What a DNA-repair methyltransferase asks of a small binder

The target is a bacterial methylated-DNA--protein-cysteine methyltransferase, an enzyme that repairs DNA by moving an alkyl group from a damaged base onto one of its own cysteines. The binder is a 70-residue miniprotein. All structures here are computed models, and every change in binding is a prediction, not a measurement.

Target sequence: MTARFESPIGRMSVTSSDQGLCYVGLPRANGRGLEGWRRRHAIEESHTVGGDSNREAIEQIVSFLDGRRERFDLALDLRGTPFQIEVYEAVASIPYGERLSYGAIADCIGRPAAVRAVGMANGANPLPLIIPCHRVVGKDGQLQGYSGGLGLKRKLLAMESASVTRQGAFL

Starting design: MRISERFYSLAERIRFYRRGARNLIRRGDRSRAREIYHLASVVYERTPNRDAEAKRALLEIENELRRALR

Here is the predicted structure of the unmutated complex.
């Protein structure tokens, strides 16, 4: 089940199954990523349990983009190869306002030779924002790609950094 | 699964970072190992109900990094 909505960064979409949120469409994707993702996973949409999954996801995404939320509390239907799942779990561990290099991710998952493959998996992330692929950066902090464009990646990182600095100032 | 920090317990999450730090130290990449220690510290400090197991795992990363810098 797919819903579209307006957000602080433009028009977005969310897709849920009966297991949870399975796809987030960033504004510039125009749904093309969703069609490719459906084909690769041979997915027929089903009714969500309770009918509320997309509403929860939309609320939390808008809150996050408004700077009112740092964490998500959503049921996920995260799909991918076993390697992709390992990468996404490692990426999900990166706290708000923090960053980790592709090489560090590779070492955390016990696959130090797989840095390039980590980058490819990070770029294929079906759940941007929720799985914070924007927090993975290159050596020396270089931005190497993002499914919503490097401009959006920079904005998300800047928003998170500004929020963390403001919190620390109250000591 | 829910994304709301249910991937790992605090101790499991710190030990996950410890694996990464150890691998980087073995390869002589102290800069990235410090990056991981910083992340582990942030995770530890932001989590309520911190426990001794998580603290021990965090201190292990710090000690191993310190030894590698000598």
């Amino acid at each position: 089940m797919t819903a579209r909505f307006e957000s602080p960064i433009g028009r977005m979409s969310v897709t849920s199954s009966d297991q949870g949120l399975c796809y987030v469409g960033l504004p510039r994707a125009n749904g093309r990523g969703l069609e490719g993702w459906r084909r690769r996973h041979a997915i027929e949409e089903s009714h969500t349990v309770g009918g509320d999954s997309n509403r929860e996801a939309i609320e939390q995404i808008v809150s996050f983009l408004d700077g009112r939320r740092e964490r998500f509390d959503l049921a996920l239907d995260l799909r991918g190869t076993p390697f992709q799942i390992e990468v996404y779990e490692a990426v999900a561990s990166i706290p708000y306002g923090e960053r980790l290099s592709y090489g560090a991710i590779a070492d955390c998952i016990g696959r130090p030779a797989a840095v390039r493959a980590v980058g490819m998996a990070n770029g294929a992330n079906p759940l941007p924002l929720i799985i914070p692929c924007h927090r993975v950066v290159g050596k020396d902090g270089q931005l190497q790609g993002y499914s919503g464009g490097l401009g959006l990646k920079r904005k998300l990182l800047a928003m998170e950094s500004a929020s963390v600095t403001r919190q620390g100032a109250f000591l | 699964m829910r994304i709301s920090e249910r991937f790992y317990s605090l101790a499991e999450r710190i030990r996950f970072y410890r694996r990464g730090a150890r691998n980087l130290i073995r390869r002589g990449d102290r800069s990235r190992a410090r990056e991981i220690y910083h992340l582990a510290s942030v995770v530890y400090e932001r989590t309520p109900n911190r426990d001794a197991e998580a603290k021990r795992a965090l201190l292990e990363i710090e000690n191993e990094l310190r030894r590698a810098l000598r």

In its modelled pose, the starting design touches the target with three regions. Its N-terminal loop lies along target residues 72 to 76: Met1 and Ile3 make backbone-to-backbone hydrogen bonds with Leu76 and Leu74, and Arg2 forms a salt bridge with Asp73. Helix 1 covers a patch around Ala90, Ser93, Asp107 and Cys108, with the binder's Phe16 packing at its center and Arg27 paired with Asp107. Helix 2 rests against Pro95, Glu98 and Leu100, using Leu39, Val42 and Val43 for oily contact and Arg46 for a salt bridge with Glu98. This design is the first baseline. Each trial makes one or more swaps in the current baseline, and a variant replaces it only if it is predicted to bind better.

Trial 1. What happens when the binder takes on more aromatic rings, with Phe7Tyr in the loop plus Glu35Phe and Leu39Phe on helix 2?

Result: the trio is predicted to weaken binding, and the baseline stays. Before the swaps, Phe7 packs on target Glu89 and Ala92, Glu35 hydrogen-bonds to the backbone of Ser101, and Leu39 nestles against Pro95, Glu98 and Leu100. Afterward the model cannot place the binder reliably, so the new contacts can't be read. One possible reason is size, since Phe is bulkier than the Leu it replaces at 39, but the three swaps are not separated.

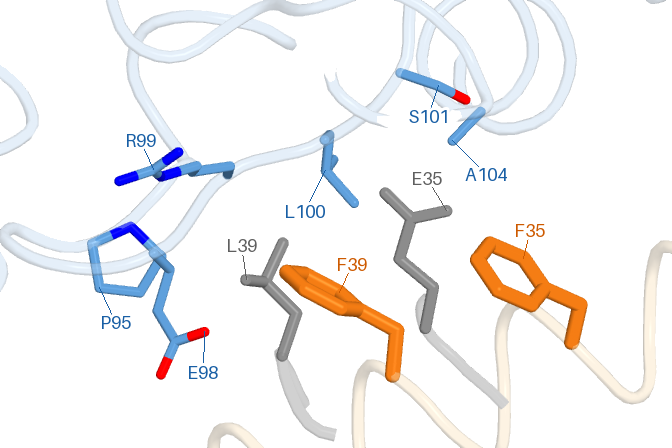
Glu35Phe and Leu39Phe beside target residues Pro95, Glu98, Leu100 and Ser101, with the old side chains gray, the new ones orange and the target's residues blue. Here and below, any dashes link polar atoms that lie close in one sampled model; the text goes by what most predictions agree on, which may be fewer bonds.

Trial 2. How does the interface respond to Tyr17His plus Asn23Pro on helix 1 and Glu35Lys on helix 2?

Result: this combination is predicted to weaken binding strongly, so the baseline is unchanged. Tyr17 had hydrogen-bonded to Ser93, Asn23 to the backbone of Asp107, and Glu35 to the backbone of Ser101. With the swaps in, no dependable pose remains to show what replaces them. Proline commonly disrupts a helix when placed inside one, so Asn23Pro is a likely contributor, though the trial cannot prove it.

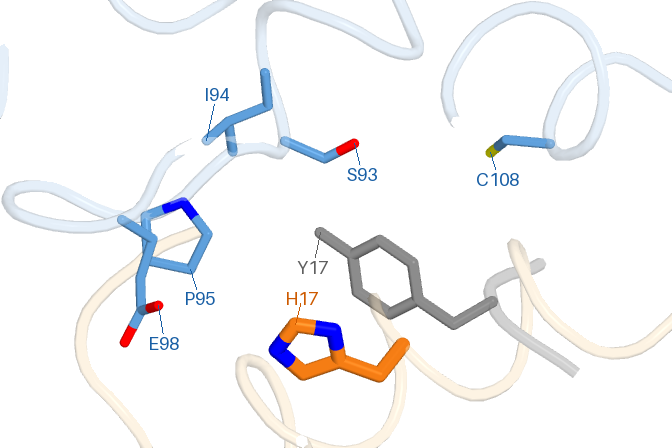
Tyr17His near target residues Ser93, Ile94, Pro95 and Cys108.

Trial 3. Can the binder accept Met1Ile plus Ser4Tyr in the loop, together with Phe16Val on helix 1?

Result: the set is predicted to weaken binding, and the baseline carries on as it was. Ser4 starts with a hydrogen bond to target Asp73, while Phe16 packs on Ala90, Cys108 and Ile109. The variant's placement is too uncertain to read its contacts. Val is much smaller than Phe and may fill the helix 1 patch poorly, but Met1Ile and Ser4Tyr could matter just as much.

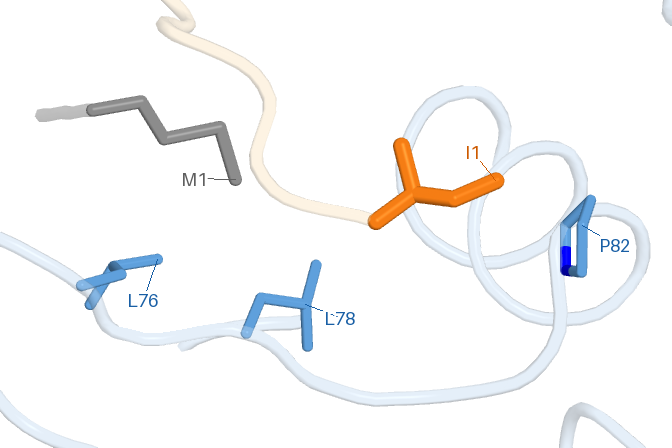
Met1Ile near target residues Leu76, Leu78 and Pro82, with the variant laid onto the earlier design's pose.

Trial 4. What do Arg13Phe plus Asn23Tyr on helix 1 and His38Lys on helix 2 do together?

Result: they are predicted to weaken binding by a large margin, and none is kept. In the baseline, Arg13 hydrogen-bonds to the backbone of Ser93, Asn23 to the backbone of Asp107, and His38 to Glu98. The model loses its grip on where the variant sits. Tyr is far bulkier than Asn, which may be hard to accommodate beside Asp107, but that is only one of three candidate causes.

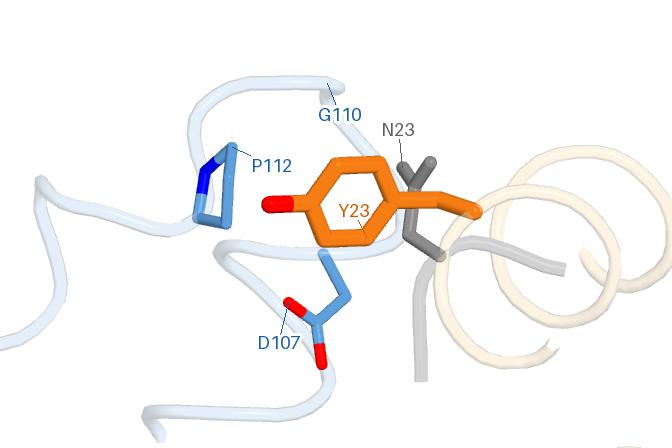
Asn23Tyr beside target residues Asp107, Gly110 and Pro112.

Trial 5. How does helix 2 fare with Leu39Glu plus Arg46Lys?

Result: the pair is predicted to weaken binding strongly, leaving the baseline in place. Leu39 had packed on Pro95, Glu98 and Leu100, and Arg46 had joined a salt bridge with Glu98 to a hydrogen bond with the backbone of Tyr96. No trustworthy pose survives for comparison. A plausible reason is charge: Glu39 would bring a negative group toward the target's own Glu98. Arg46Lys keeps the positive charge, but its share of the effect is not isolated.

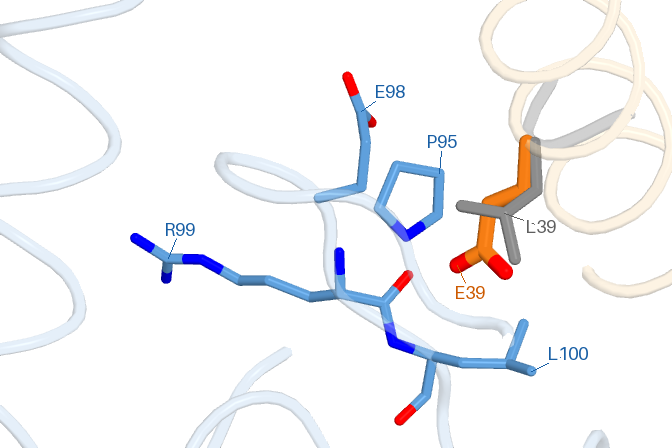
Leu39Glu beside target residues Pro95, Glu98, Arg99 and Leu100, with the variant laid onto the earlier design's pose.

Trial 6. What follows from trimming and reshaping two oily residues, Leu24Ala on helix 1 plus Leu39Ile on helix 2?

Result: this pair is predicted to strengthen binding greatly, and both swaps enter the baseline. Ile39 holds the same three neighbors as Leu39 did: Pro95, Glu98 and Leu100. Ala24 makes only slight contact with Asp107, where Leu24 had packed. Elsewhere, the binder's Arg32 gains a salt bridge with Asp107 and a hydrogen bond to Ser101, while Ile3 loses its contact with Ile130. The smaller Ala24 may ease crowding near Asp107, but the two swaps were made together and the credit cannot be divided.

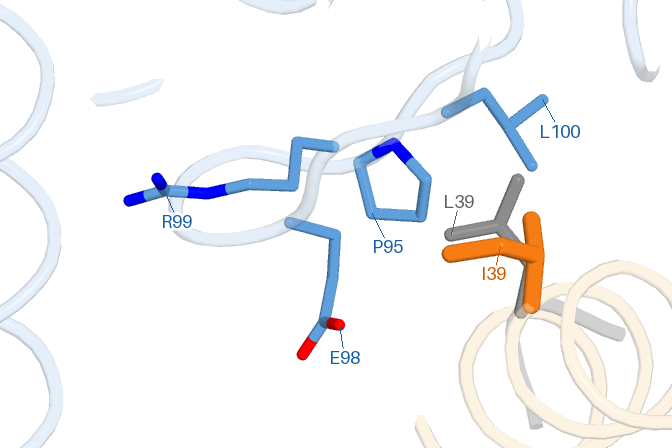
Leu39Ile beside target residues Pro95, Glu98, Arg99 and Leu100.

Trial 7. Does it matter if the loop has Ile3Val and helix 1 has Arg19Tyr?

Result: binding is predicted to stay about the same, so the baseline keeps Ile3 and Arg19. Val3 touches its surroundings only lightly, where Ile3 had packed on Leu76. Tyr19 gives up Arg19's hydrogen bond to the backbone of Cys108 but packs on Cys108 and Gly110. The likely reading is a trade, with contact from the aromatic ring making up for the lost polar bond.

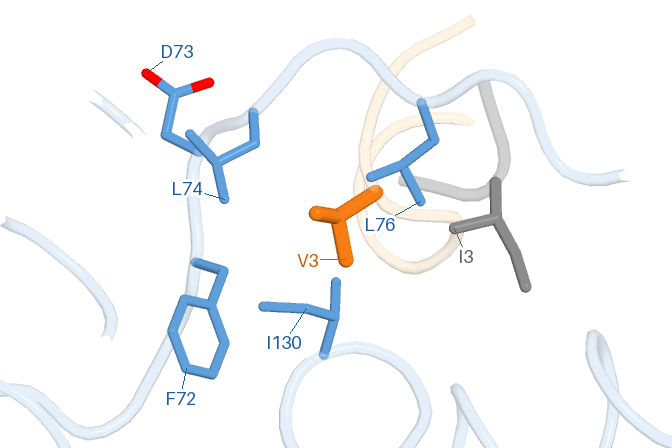
Ile3Val near target residues Phe72, Asp73, Leu74 and Leu76, with the old binder laid onto the new pose.

Trial 8. What if helix 1 takes Gly20Ala while helix 2 goes back to its original residue through Ile39Leu?

Result: the combination is predicted to weaken binding strongly, and neither swap is kept. Leu39 still packs on Pro95, Glu98 and Leu100, and Ala20 touches Asp107 and Cys108 more than Gly20 did. Meanwhile, Ile36 loses Cys108 and Val42 loses Pro95. Those losses look small beside the size of the predicted drop, so the contacts do not fully explain it, nor do they show which swap is responsible.

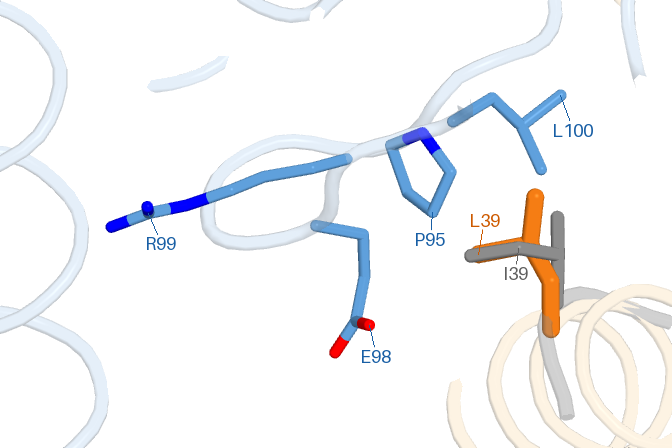
Ile39Leu beside target residues Pro95, Glu98, Arg99 and Leu100.

Trial 9. How do Arg2Ile in the loop and Ile39Asp on helix 2 affect the complex?

Result: a large weakening of binding is predicted, and the baseline holds. Arg2 had packed on Ala75, and Ile39 on Pro95, Glu98 and Leu100. The variant has no settled position in the model. Asp39, like Glu39 before it, would put a negative charge near the target's Glu98, a probable source of trouble, although Arg2Ile also removes a positive charge from the loop.

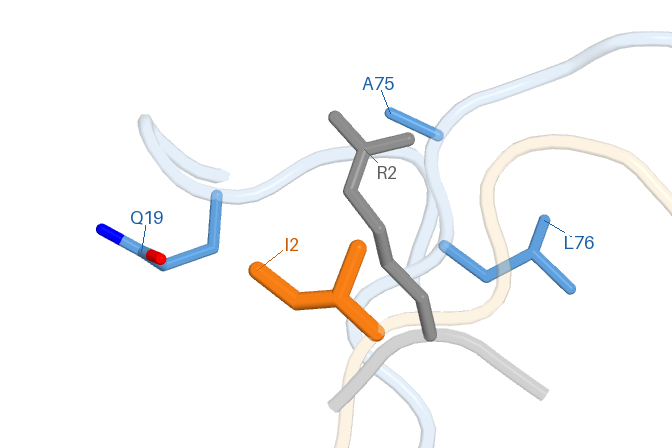
Arg2Ile near target residues Gln19, Ala75 and Leu76.

Trial 10. Can helix 2 carry Ile39Val along with the charge reversal Arg46Glu?

Result: binding is predicted to be essentially unchanged, so both swaps are set aside. Val39 keeps Pro95 and Leu100 but loses Glu98. At 46, the salt bridge with Glu98 and the hydrogen bond to the backbone of Tyr96 disappear, while Glu46 forms a new salt bridge with the target's Arg71. Finding an oppositely charged partner may be what offsets the reversal.

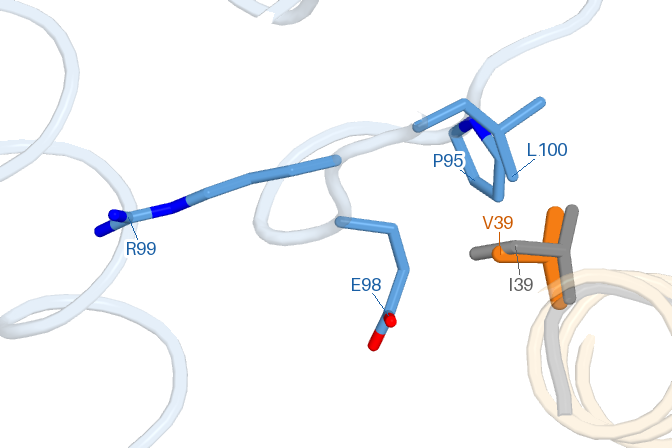
Ile39Val beside target residues Pro95, Glu98, Arg99 and Leu100.

Trial 11. What happens when three polar or charged residues give way to less polar ones, with Arg13Leu plus Asn23Ile on helix 1 and Arg32Thr on helix 2?

Result: the trio is predicted to strengthen binding, and all three swaps join the baseline. Ile23 loses Asn23's hydrogen bond to the backbone of Asp107 but packs on both Asp107 and Pro112. Thr32 gives up Arg32's salt bridge with Asp107 and its hydrogen bond to Ser101, keeps contact with Ala104, and gains a hydrogen bond to Lys139. Position 13 grazes Ser93 either way. Oily contact between Ile23 and Pro112 is a reasonable part of the explanation, though the swaps are not tested apart.

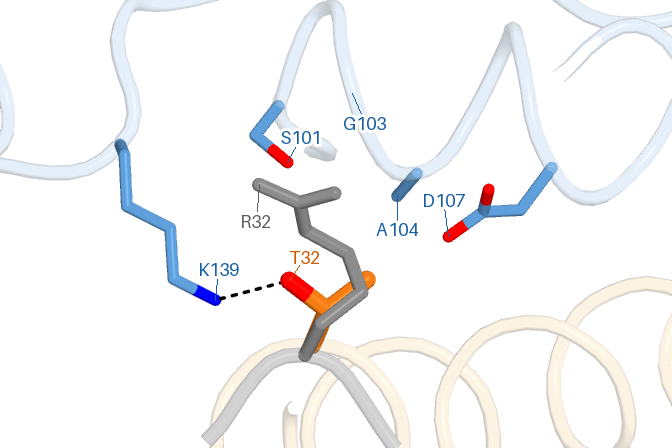
Arg32Thr near target residues Ser101, Ala104, Asp107 and Lys139.

Trial 12. Do two small swaps, Ser4Gly in the loop and Ala21Ser on helix 1, register at the interface?

Result: predicted binding barely moves, and the baseline remains. Neither position has a lasting target contact before or after, which probably accounts for the flat outcome. Two neighbors shift slightly, as Phe16 loses Ile109 and Arg19 loses Gly110.

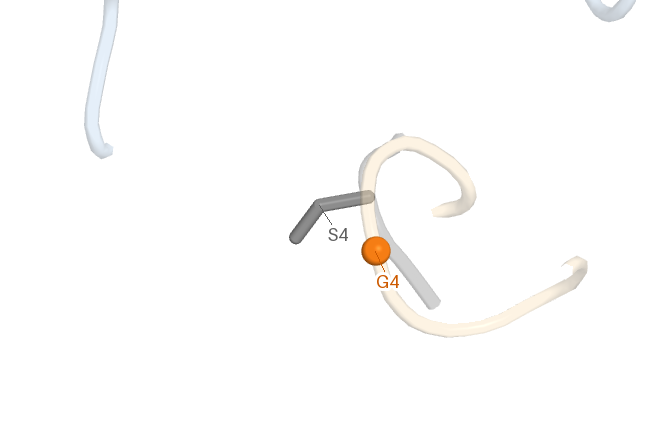
Ser4Gly, with no target residue close enough to be drawn.

Trial 13. What do Arg19Gln and Ile23Val change along helix 1?

Result: almost nothing, as binding is predicted to hold level and the baseline is kept. Gln19 retains the hydrogen bond to the backbone of Cys108 but not the packing on Gly110. Val23 still packs on Asp107 and Pro112, and the binder's Arg27 now reaches Pro112 too. Val is oily like Ile and only slightly smaller, which fits the result.

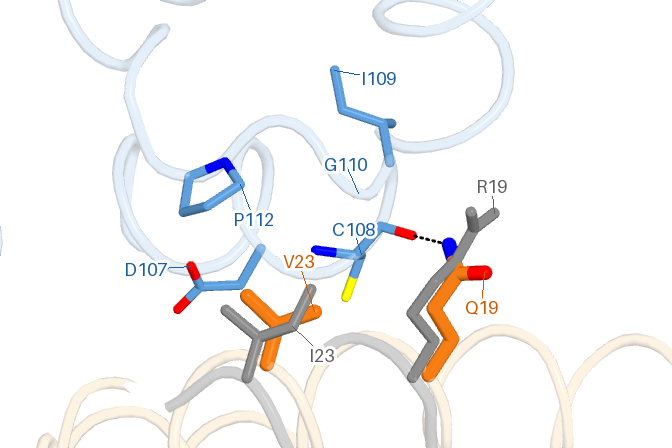
Arg19Gln and Ile23Val near target residues Asp107, Cys108, Gly110 and Pro112.

Trial 14. How much depends on the loop's Ile3 and helix 1's Phe16, tested with Ile3Ala plus Phe16Met?

Result: no real difference in binding is predicted, and the baseline stands. Ala3 keeps Leu76 but loses Ala92 and Ile131. Met16 keeps Ala90 and Cys108 but loses Ile109. Arg6 drops its salt bridge with Glu89, while Phe7 comes into contact with Glu89 and Ala92, and Leu13 with Ser93. These gains may balance the losses.

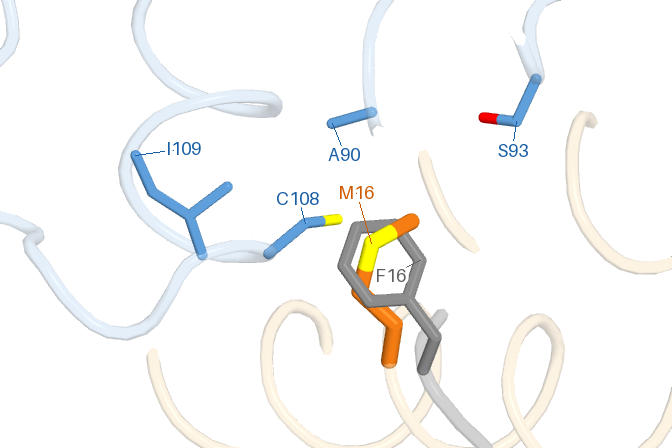
Phe16Met near target residues Ala90, Ser93, Cys108 and Ile109.

Trial 15. Can the loop be pared down with Ile3Ala plus Ser4Gly plus Phe7Leu?

Result: predicted binding is again about equal, so the baseline does not change. Ala3 only skims Asp73, Leu74 and Ala75, having lost Ile3's packing on Leu76, Ala92 and Ile131. Gly4 comes just within reach of Phe72, and position 7 has no lasting contact with either residue. Arg2 also stops packing on Leu74. The contacts thin out without a matching predicted loss, and they do not say why.

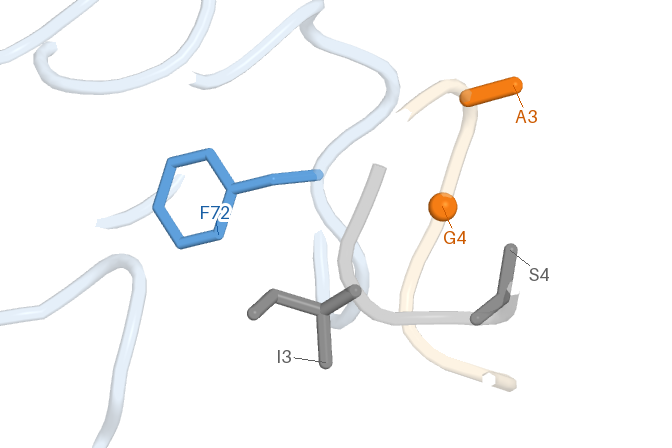
Ile3Ala and Ser4Gly near target residue Phe72, with the old binder laid onto the new pose.

Trial 16. What if Ile3Ala and Ser4Gly are paired with Phe16Met instead?

Result: binding is predicted to be much the same, and the baseline is retained. Ala3 packs on Phe72 and Leu76, and its backbone hydrogen-bonds with that of Leu74; Gly4 does likewise with the backbone of Phe72. Met16 holds Ala90 and Cys108 without Ile109. The new backbone bonds, which do not depend on side chains, may compensate for the smaller residue at 3.

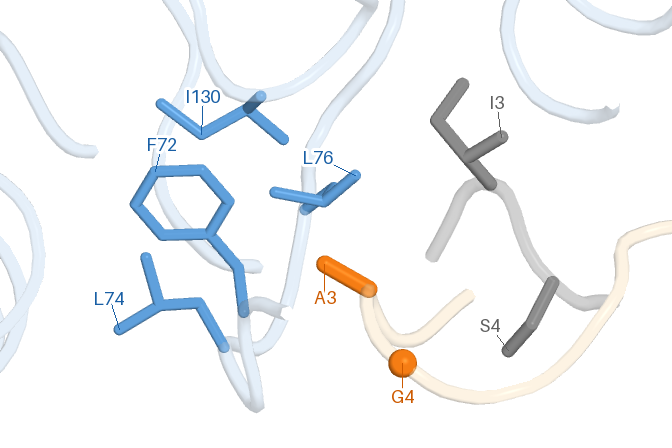
Ile3Ala and Ser4Gly near target residues Phe72, Leu74, Leu76 and Ile130, with the old binder laid onto the new pose.

Trial 17. How does the complex take Arg6Lys in the loop with Phe16Leu and Arg19Glu on helix 1?

Result: predicted binding shows no clear change, and the baseline is left alone. Lys6 loses Arg6's salt bridge with Glu89 and sits near the target's Arg71, a like charge. Leu16 keeps only Cys108, Glu19 has no lasting contact, and Tyr17 loses its hydrogen bonds to Ser93. In return, Arg2 forms a salt bridge with Glu56, and Ile3 packs on Phe72 and Asp73. Those gains may offset the losses, though the balance is hard to judge from contacts alone.

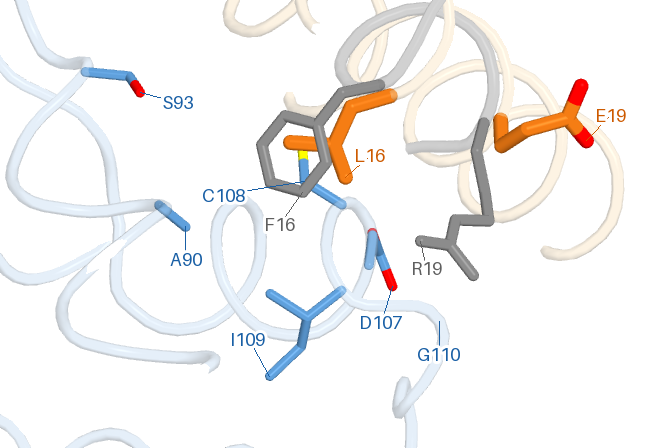
Phe16Leu and Arg19Glu near target residues Ala90, Asp107, Cys108 and Gly110.

The overall best is the design from trial 11. It differs from the start by five swaps, Arg13Leu + Asn23Ile + Leu24Ala + Arg32Thr + Leu39Ile, and is predicted to bind far more strongly than the starting design.

Final design: MRISERFYSLAELIRFYRRGARIAIRRGDRSTAREIYHIASVVYERTPNRDAEAKRALLEIENELRRALR

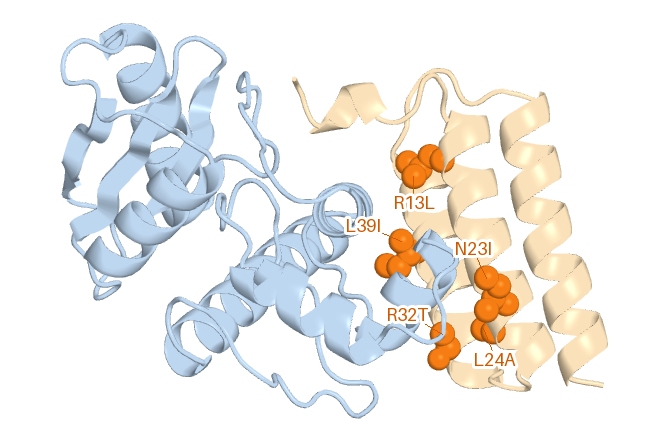
The whole final complex, with the target pale blue, the binder pale orange and the side chains that differ from the start shown as orange spheres.

What does this target want from a binder? The predictions favor a medium-sized, branched oily residue at binder position 39, against Pro95, Glu98 and Leu100. Ile sits there in the best design and Val appears in a variant that holds level, while Phe, Glu and Asp occur only in variants predicted to be weaker. Acids look especially risky there because Glu98 is close by, though each came with another swap.

At position 23, beside Asp107 and Pro112, the predictions favor Ile or Val; Pro and Tyr appear only in losing combinations. Ala at 24 and Thr at 32 belong to the improved designs, but neither was tested alone. At 16, Phe, Met and Leu all look acceptable against Cys108, whereas the smaller Val was seen only in a weaker trio.

Other positions look forgiving. Position 19 takes Arg, Gln, Tyr or Glu with little predicted change, and position 3 takes Ile, Val or Ala. Glu35, with its hydrogen bonds to Ser101, is best left alone, since both variants that replaced it were predicted to be weaker, again alongside other swaps. Charge deserves a partner: Arg2 pairs with Asp73, Arg27 with Asp107 and Arg46 with Glu98, and the one charge reversal tolerated at 46 found Arg71. The predictions therefore favor matching oily residues to the Pro95, Leu100 and Pro112 surfaces, pairing charges with their opposites, and avoiding bulk or proline at position 23.